The target is bacterial 2'-deoxynucleoside 5'-phosphate N-hydrolase 1.

Target sequence: MKIYISHSNSFDYKNELYLPIRNSALNTQHSVFLPHETDTFINTKDIIKNSDLVIAEVSYPATGVGIELGWADSFGIPILCFYREGTKISGSLNVVTKVIVPYQNSEDLFTKIQSQLFTLNFL

Starting minibinder: NFFSPRMVLKMIRLALEQAKEKLAELEEEGDEEAAAIVREAVRQFERVLREADGKMSAAELEREYQRIEKRLSRKLKALRARRAQ

Every structure and binding effect here is computed, presumably a fair guess but never a measurement.

What does Gln66→Val + Leu76→Asp do in the binder's third helix?

Prediction: The variant binds far more weakly than the start and cannot be placed reliably. Gln66 originally rests against target Gln29, and Leu76 against target Asn121 and Phe122. A charge beside that phenylalanine is plausibly costly, though the substitutions are not separated.

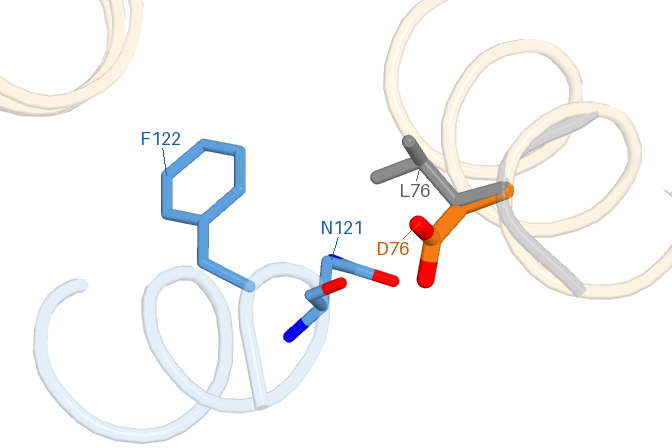
Leu76→Asp overlaid on the earlier pose, with the old side chain gray, the new one orange, and target Asn121 and Phe122 blue. Each close-up shows one of several predicted models, with close polar atoms joined by dashes; the text goes by what most predictions agree on, which may be fewer bonds.

How does Met7→Phe + Met11→Val fare in the first helix?

Prediction: This variant binds more tightly and becomes the incumbent, the design to build on. Position 7 keeps target Glu107 and adds Phe110 and Thr111, while Val11 retains target Gln114. Binder Tyr65 also gains target Phe118. The broader packing may help, but neither substitution earns sole credit.

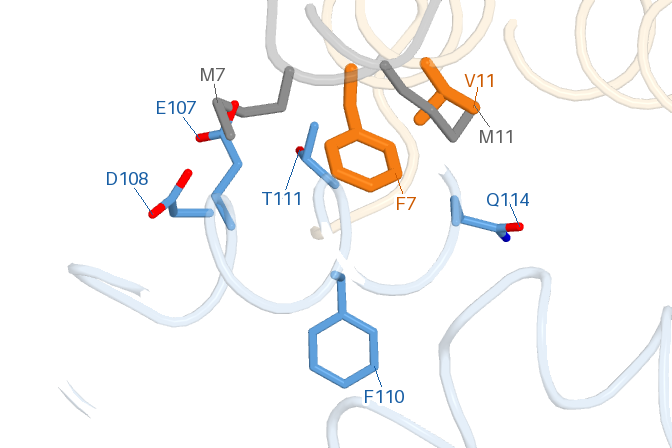
Met7→Phe + Met11→Val beside target Glu107, Phe110, Thr111 and Gln114.

What about Leu14→Ile + Ala19→Ser, further along that helix?

Prediction: Binding is tighter, and both substitutions carry forward. Position 14 still only grazes target Thr111 and Ser115. Ala19 sits against target Phe118, whereas serine merely brushes it and Phe122. These contacts do not explain the gain.

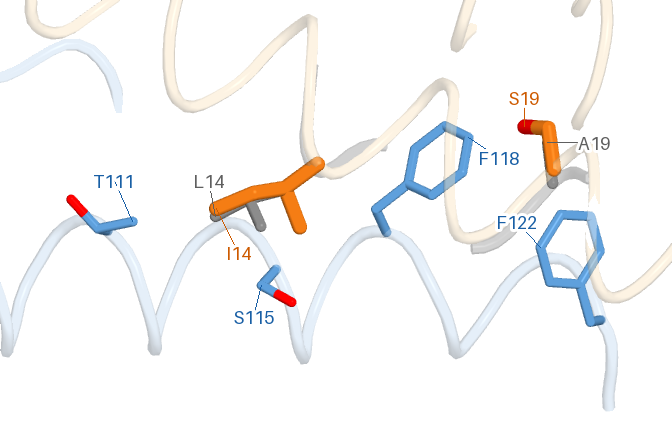
Leu14→Ile + Ala19→Ser near target Thr111, Ser115, Phe118 and Phe122.

What follows from Phe2→Arg + Gln66→Asn?

Prediction: The variant binds more weakly, so the incumbent stays. In the binder's opening loop, Phe2 lies against target Pro20 and Asn23, while arginine finds no lasting partner. Losing that ring's packing probably outweighs Asn66's new hydrogen bond to target Gln29.

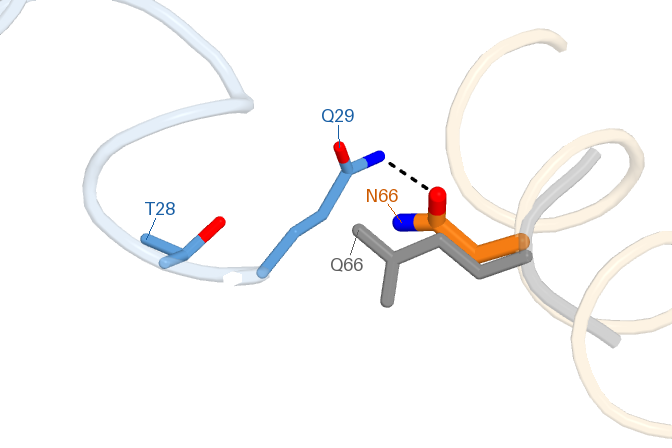
Gln66→Asn beside target Thr28 and Gln29.

Where does Phe7→Tyr + Ser73→His lead?

Prediction: Binding is about the same, and the incumbent remains. Tyr7 keeps the ring's contacts and adds a hydrogen bond to the backbone of target Phe110. On the third helix, His73 bonds to target Asn121 just as serine does. The extra bond brings no evident net benefit.

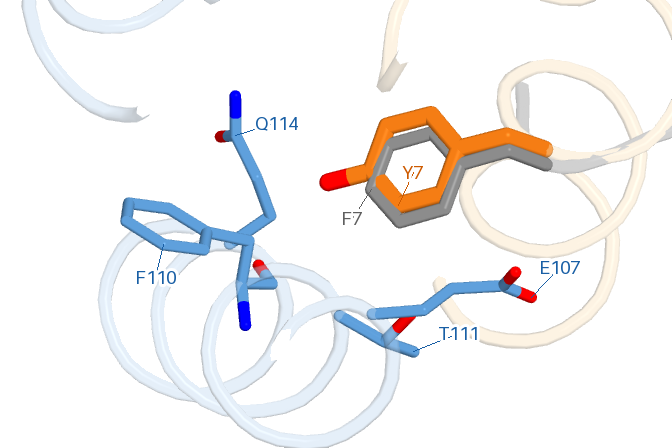
Phe7→Tyr beside target Glu107, Phe110 and Thr111.

What is the effect of Lys10→Val + Ile14→Met + Tyr65→Phe?

Prediction: The variant binds much more weakly and is dropped. Val10 still meets target Thr111, Met14 settles against target Thr111 and Ser115, and Phe65 keeps target Phe118. Binder Val11 gains target Thr111, but binder Leu76 loses target Asn121. Removing lysine's charge or tyrosine's hydroxyl could matter, yet the contacts offer no clear cause.

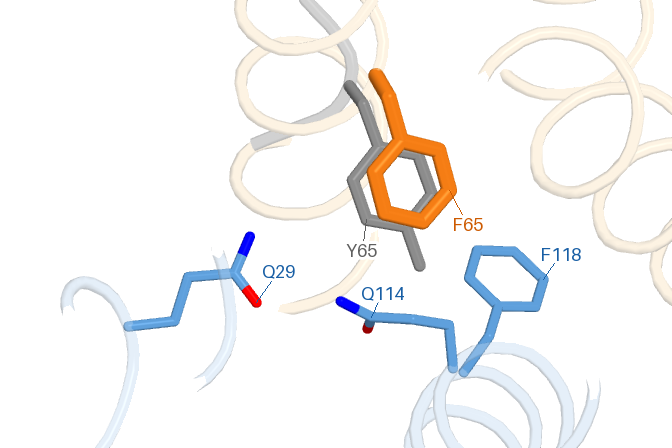
Tyr65→Phe among target Gln29, Gln114 and Phe118.

How does the binder respond to Ser19→Met + Tyr65→Leu?

Prediction: It binds far more weakly, with no dependable arrangement, and neither change is kept. Both positions border target Phe118 in the incumbent. Methionine may crowd that ring, or leucine may replace tyrosine's flat face poorly.

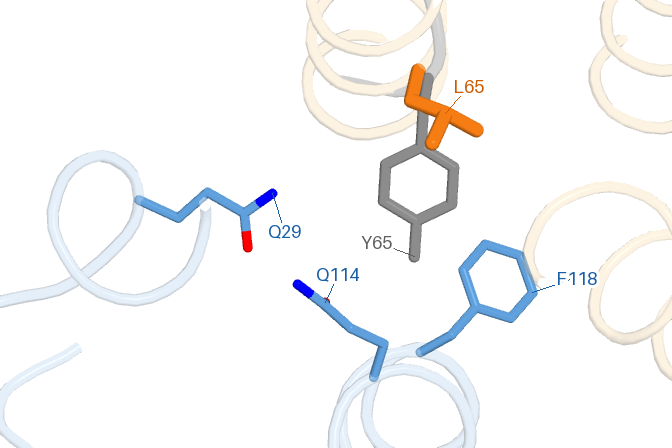
Tyr65→Leu overlaid on the earlier pose, near target Gln29, Gln114 and Phe118.

What happens with Ala15→Lys + Lys22→Arg in the first helix?

Prediction: Binding is far weaker and the docking uncertain, so the incumbent stands. Its Ala15 touches target Phe118, and its Lys22 lies along target Phe122. Arginine is a conservative swap, making a long, charged chain in alanine's small space the likelier problem.

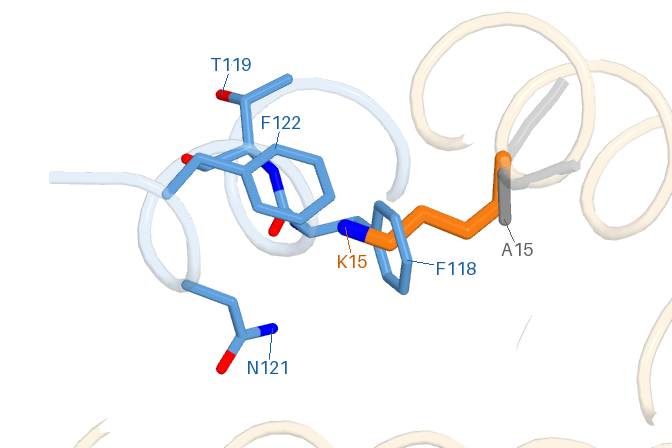
Ala15→Lys overlaid on the earlier pose, near target Phe118 and Phe122.

And Tyr65→His + Leu76→Gly in the third helix?

Prediction: This variant binds much more weakly, lacks a settled position and is discarded. Histidine offers target Phe118 a smaller, more polar ring. Glycine removes the side chain covering target Asn121 and Phe122, and may also loosen the helix.

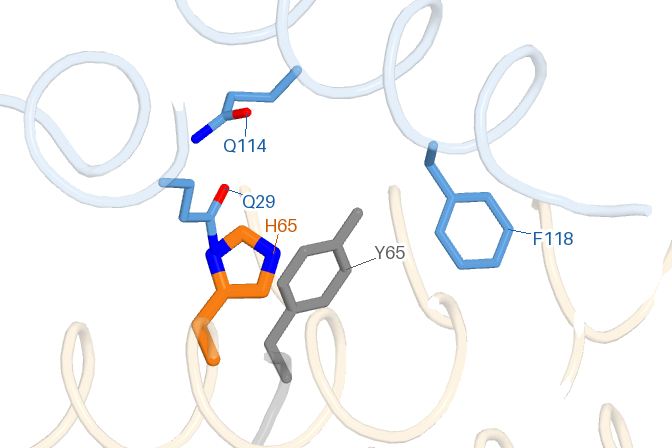
Tyr65→His beside target Gln29, Gln114 and Phe118.

What comes of Phe7→Tyr + Lys10→His + Ala15→Lys?

Prediction: Binding is far weaker, with no trustworthy complex, and nothing carries forward. Tyr7 is tolerated in an earlier variant, so suspicion falls on Lys15 crowding target Phe118. Replacing Lys10, which touches target Thr111, may also contribute.

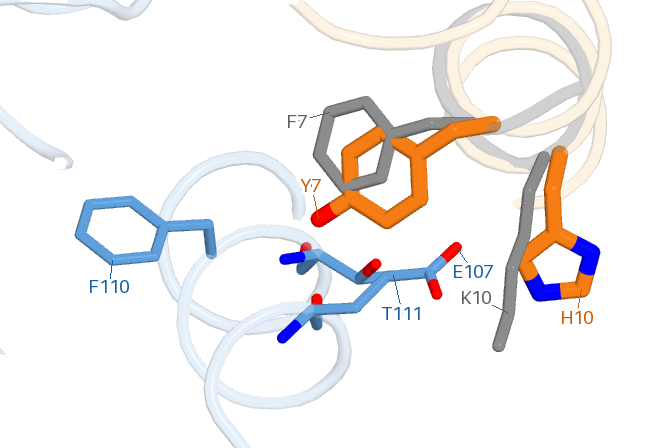
Phe7→Tyr + Lys10→His overlaid on the earlier pose, near target Glu107, Phe110 and Thr111.

How does Ala15→Trp + Lys22→Phe compare?

Prediction: The variant binds far more weakly, cannot be docked with confidence and is set aside. These positions face target Phe118 and Phe122, but aromatic partners need room. Like lysine, tryptophan may be too large for position 15.

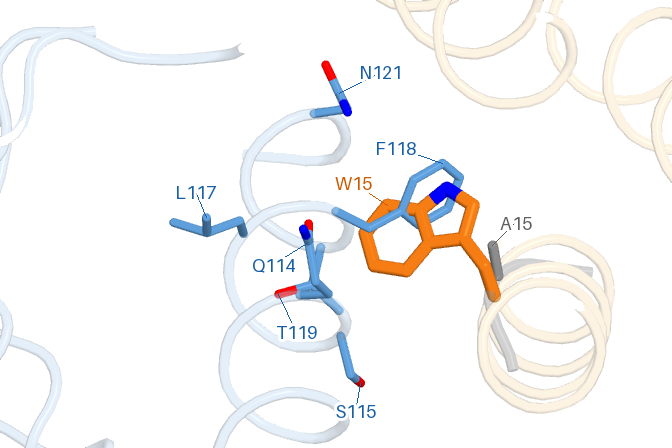
Ala15→Trp overlaid on the earlier pose, near target Gln114, Ser115 and Phe118.

What does Lys22→Arg + Gln66→Val do?

Prediction: Binding is essentially unchanged, so the incumbent holds. Arg22 keeps target Phe122, and Val66 keeps target Gln29. Binder Phe3 gains target Pro20, and binder Glu62 reaches target Ser24 and Ala25, without apparent advantage. This tolerance points to Asp76 and Lys15 as the likely liabilities in the earlier pairings.

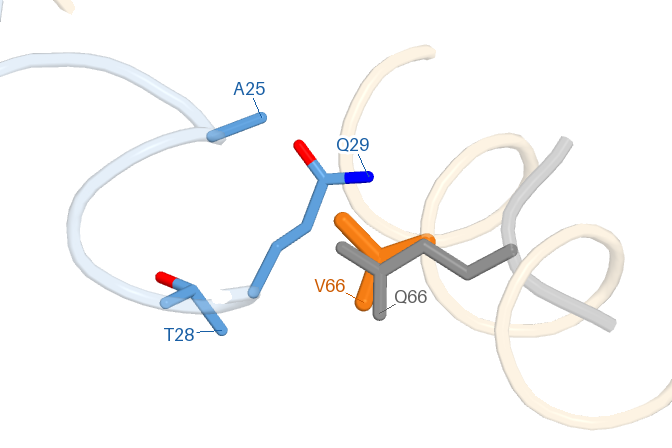
Gln66→Val beside target Ala25, Thr28 and Gln29.

What about Phe3→Tyr + Gln18→Asp?

Prediction: The variant binds much more weakly, has no clear placement and is dropped. The incumbent's Phe3 nestles against target Ser24 and Phe110. Its Gln18, on the first helix, hydrogen-bonds to target Ser115 and lies across Phe118 and Thr119. Shorter, charged aspartate may fail at both jobs, and tyrosine's hydroxyl may fit poorly.

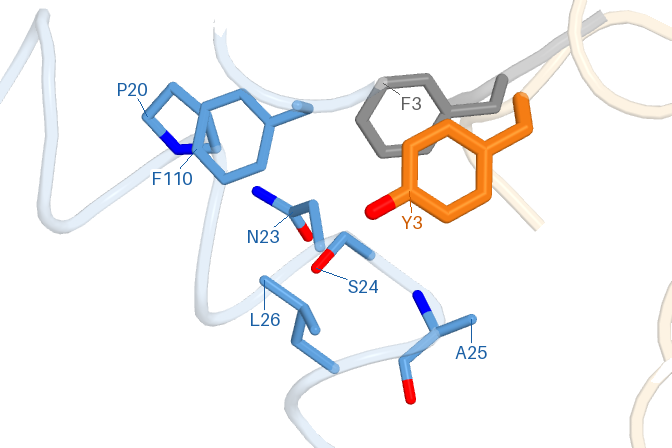
Phe3→Tyr overlaid on the earlier pose, near target Pro20, Ser24 and Phe110.

How does Phe2→Tyr + Leu72→Ile fare?

Prediction: Binding is far weaker, leaving the incumbent in place. Tyr2 adds contact with target Leu19 and a backbone hydrogen bond with target Asn23. On the third helix, however, Ile72 only skims target Phe118 and Phe122, which leucine packs against. Branching nearer the backbone plausibly spoils that fit.

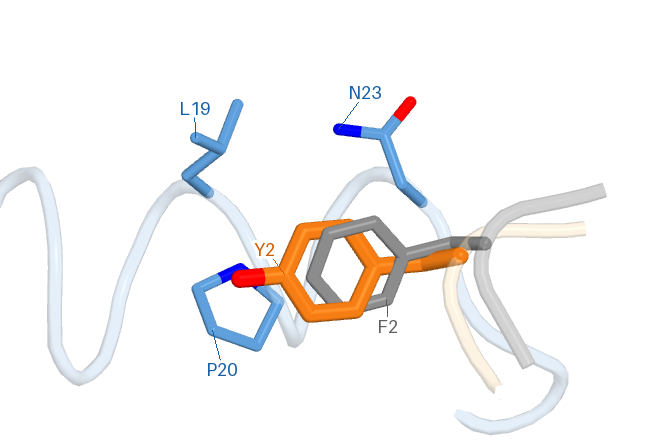
Phe2→Tyr beside target Leu19, Pro20 and Asn23.

What follows from Gln18→Trp + Leu76→Phe?

Prediction: This variant binds far more weakly and is not kept. Trp18 still covers target Phe118 and Thr119 but forfeits the hydrogen bonds to Ser115. Phe76 keeps target Phe122 but loses Asn121. New packing by binder Leu72 and Arg80, on target Asn121 and Leu123 respectively, apparently cannot compensate.

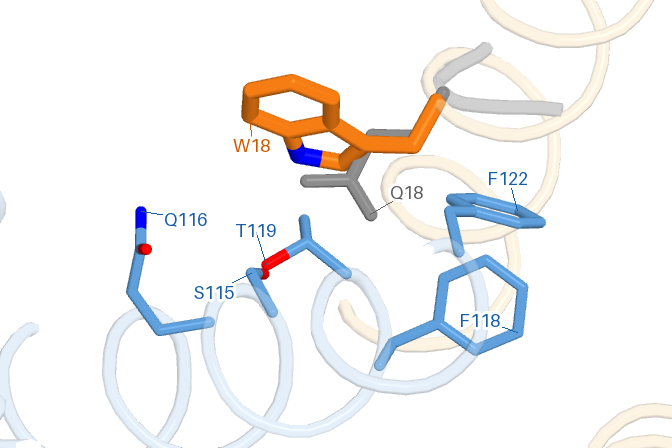
Gln18→Trp beside target Ser115, Phe118 and Thr119.

What happens with Phe7→Met + Ile14→Leu + Gln66→Val?

Prediction: The variant binds more tightly and becomes the incumbent. Positions 7 and 14 regain their starting residues with no change in partners, so position 7 needs no ring. Val66 touches target Ala25 as well as Gln29. Binder Phe2 gains target Leu19, and binder Phe3 gains target Pro20 and Glu107. A better-seated loop may be responsible, though no single substitution can be credited.

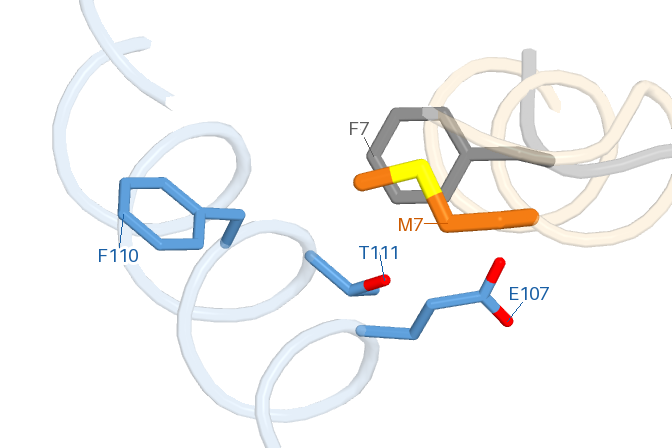
Phe7→Met beside target Glu107, Phe110 and Thr111.

Where does Phe3→Tyr + Gln18→His lead?

Prediction: Binding is weaker, and the incumbent stays. His18 preserves glutamine's contacts, including the bond to target Ser115, but Tyr3 loses target Pro20 and Glu107. Binder Ser4 also loses its hydrogen bonds to Glu107, and binder Met7 leaves target Thr111. Although binder Leu14 gains Ser115, the loop's losses seem to dominate.

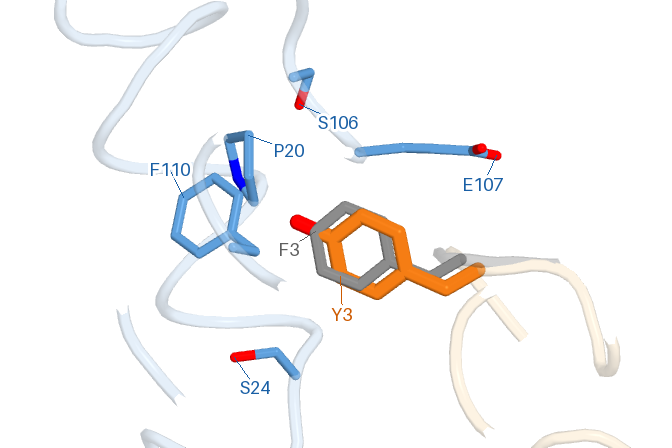
Phe3→Tyr among target Pro20, Ser24, Glu107 and Phe110.

What is the effect of Met7→Tyr + Lys22→Ile + Arg80→Ala?

Prediction: The variant binds much more weakly, finds no convincing fit and is discarded. Alanine cannot reproduce Arg80's hydrogen bonds from the third helix to the backbone of target Asn121 and Leu123. Isoleucine may lack lysine's reach toward target Phe122. Either seems a likelier cause than the previously tolerated Tyr7.

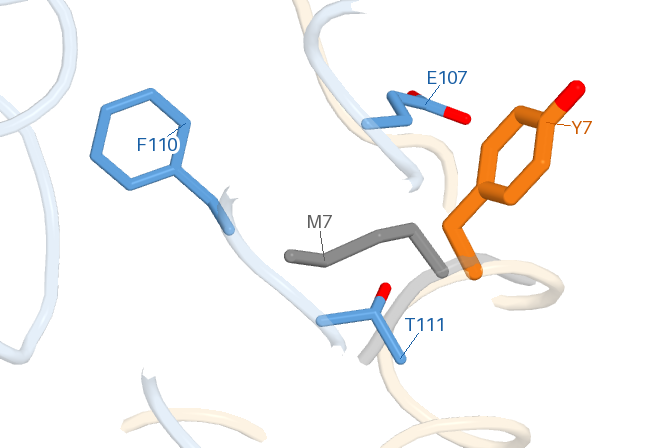
Met7→Tyr overlaid on the earlier pose, near target Glu107, Phe110 and Thr111.

The best design overall carries Met11→Val + Ala19→Ser + Gln66→Val. It is predicted to bind far more tightly than the start, with a confidently modelled interface.

Final sequence: NFFSPRMVLKVIRLALEQSKEKLAELEEEGDEEAAAIVREAVRQFERVLREADGKMSAAELEREYVRIEKRLSRKLKALRARRAQ

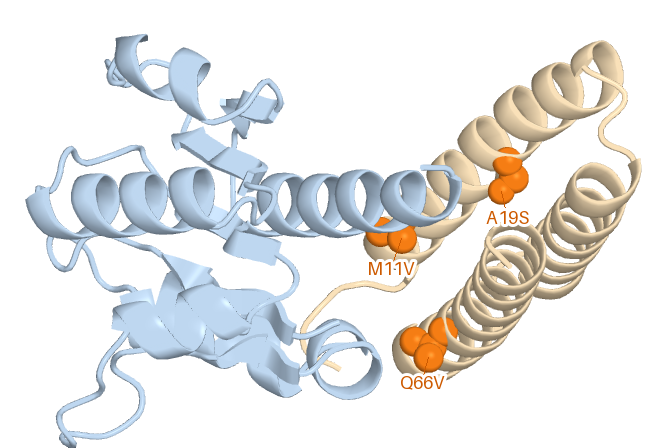
The final complex, with the target pale blue, the binder pale orange and side chains that differ from the start as orange spheres.

The predictions favor a close fit around target Phe118 and Phe122. The binder supplies small Ala15, aromatic Phe45 and Tyr65, leucines at 72 and 76, and a long lysine or arginine at 22. Polar side chains secure the edges: binder Gln18 bonds to target Ser115, binder Glu69 and Ser73 to target Asn121, and binder Arg80 to the target's terminal backbone.

Elsewhere, they favor phenylalanines at binder positions 2 and 3 around target Pro20, Ser4 bonding to target Glu107, and methionine or a ring at 7 against target Phe110. Compact valines at binder positions 11 and 66 fit beside target Gln114 and Gln29, respectively.

Because every variant combines substitutions, the cautions are inferences. The predictions discourage bulk at binder position 15, arginine at 2, tyrosine at 3, isoleucine at 72, replacing Tyr65 or Leu76, and giving up the hydrogen bonds of Gln18 or Arg80.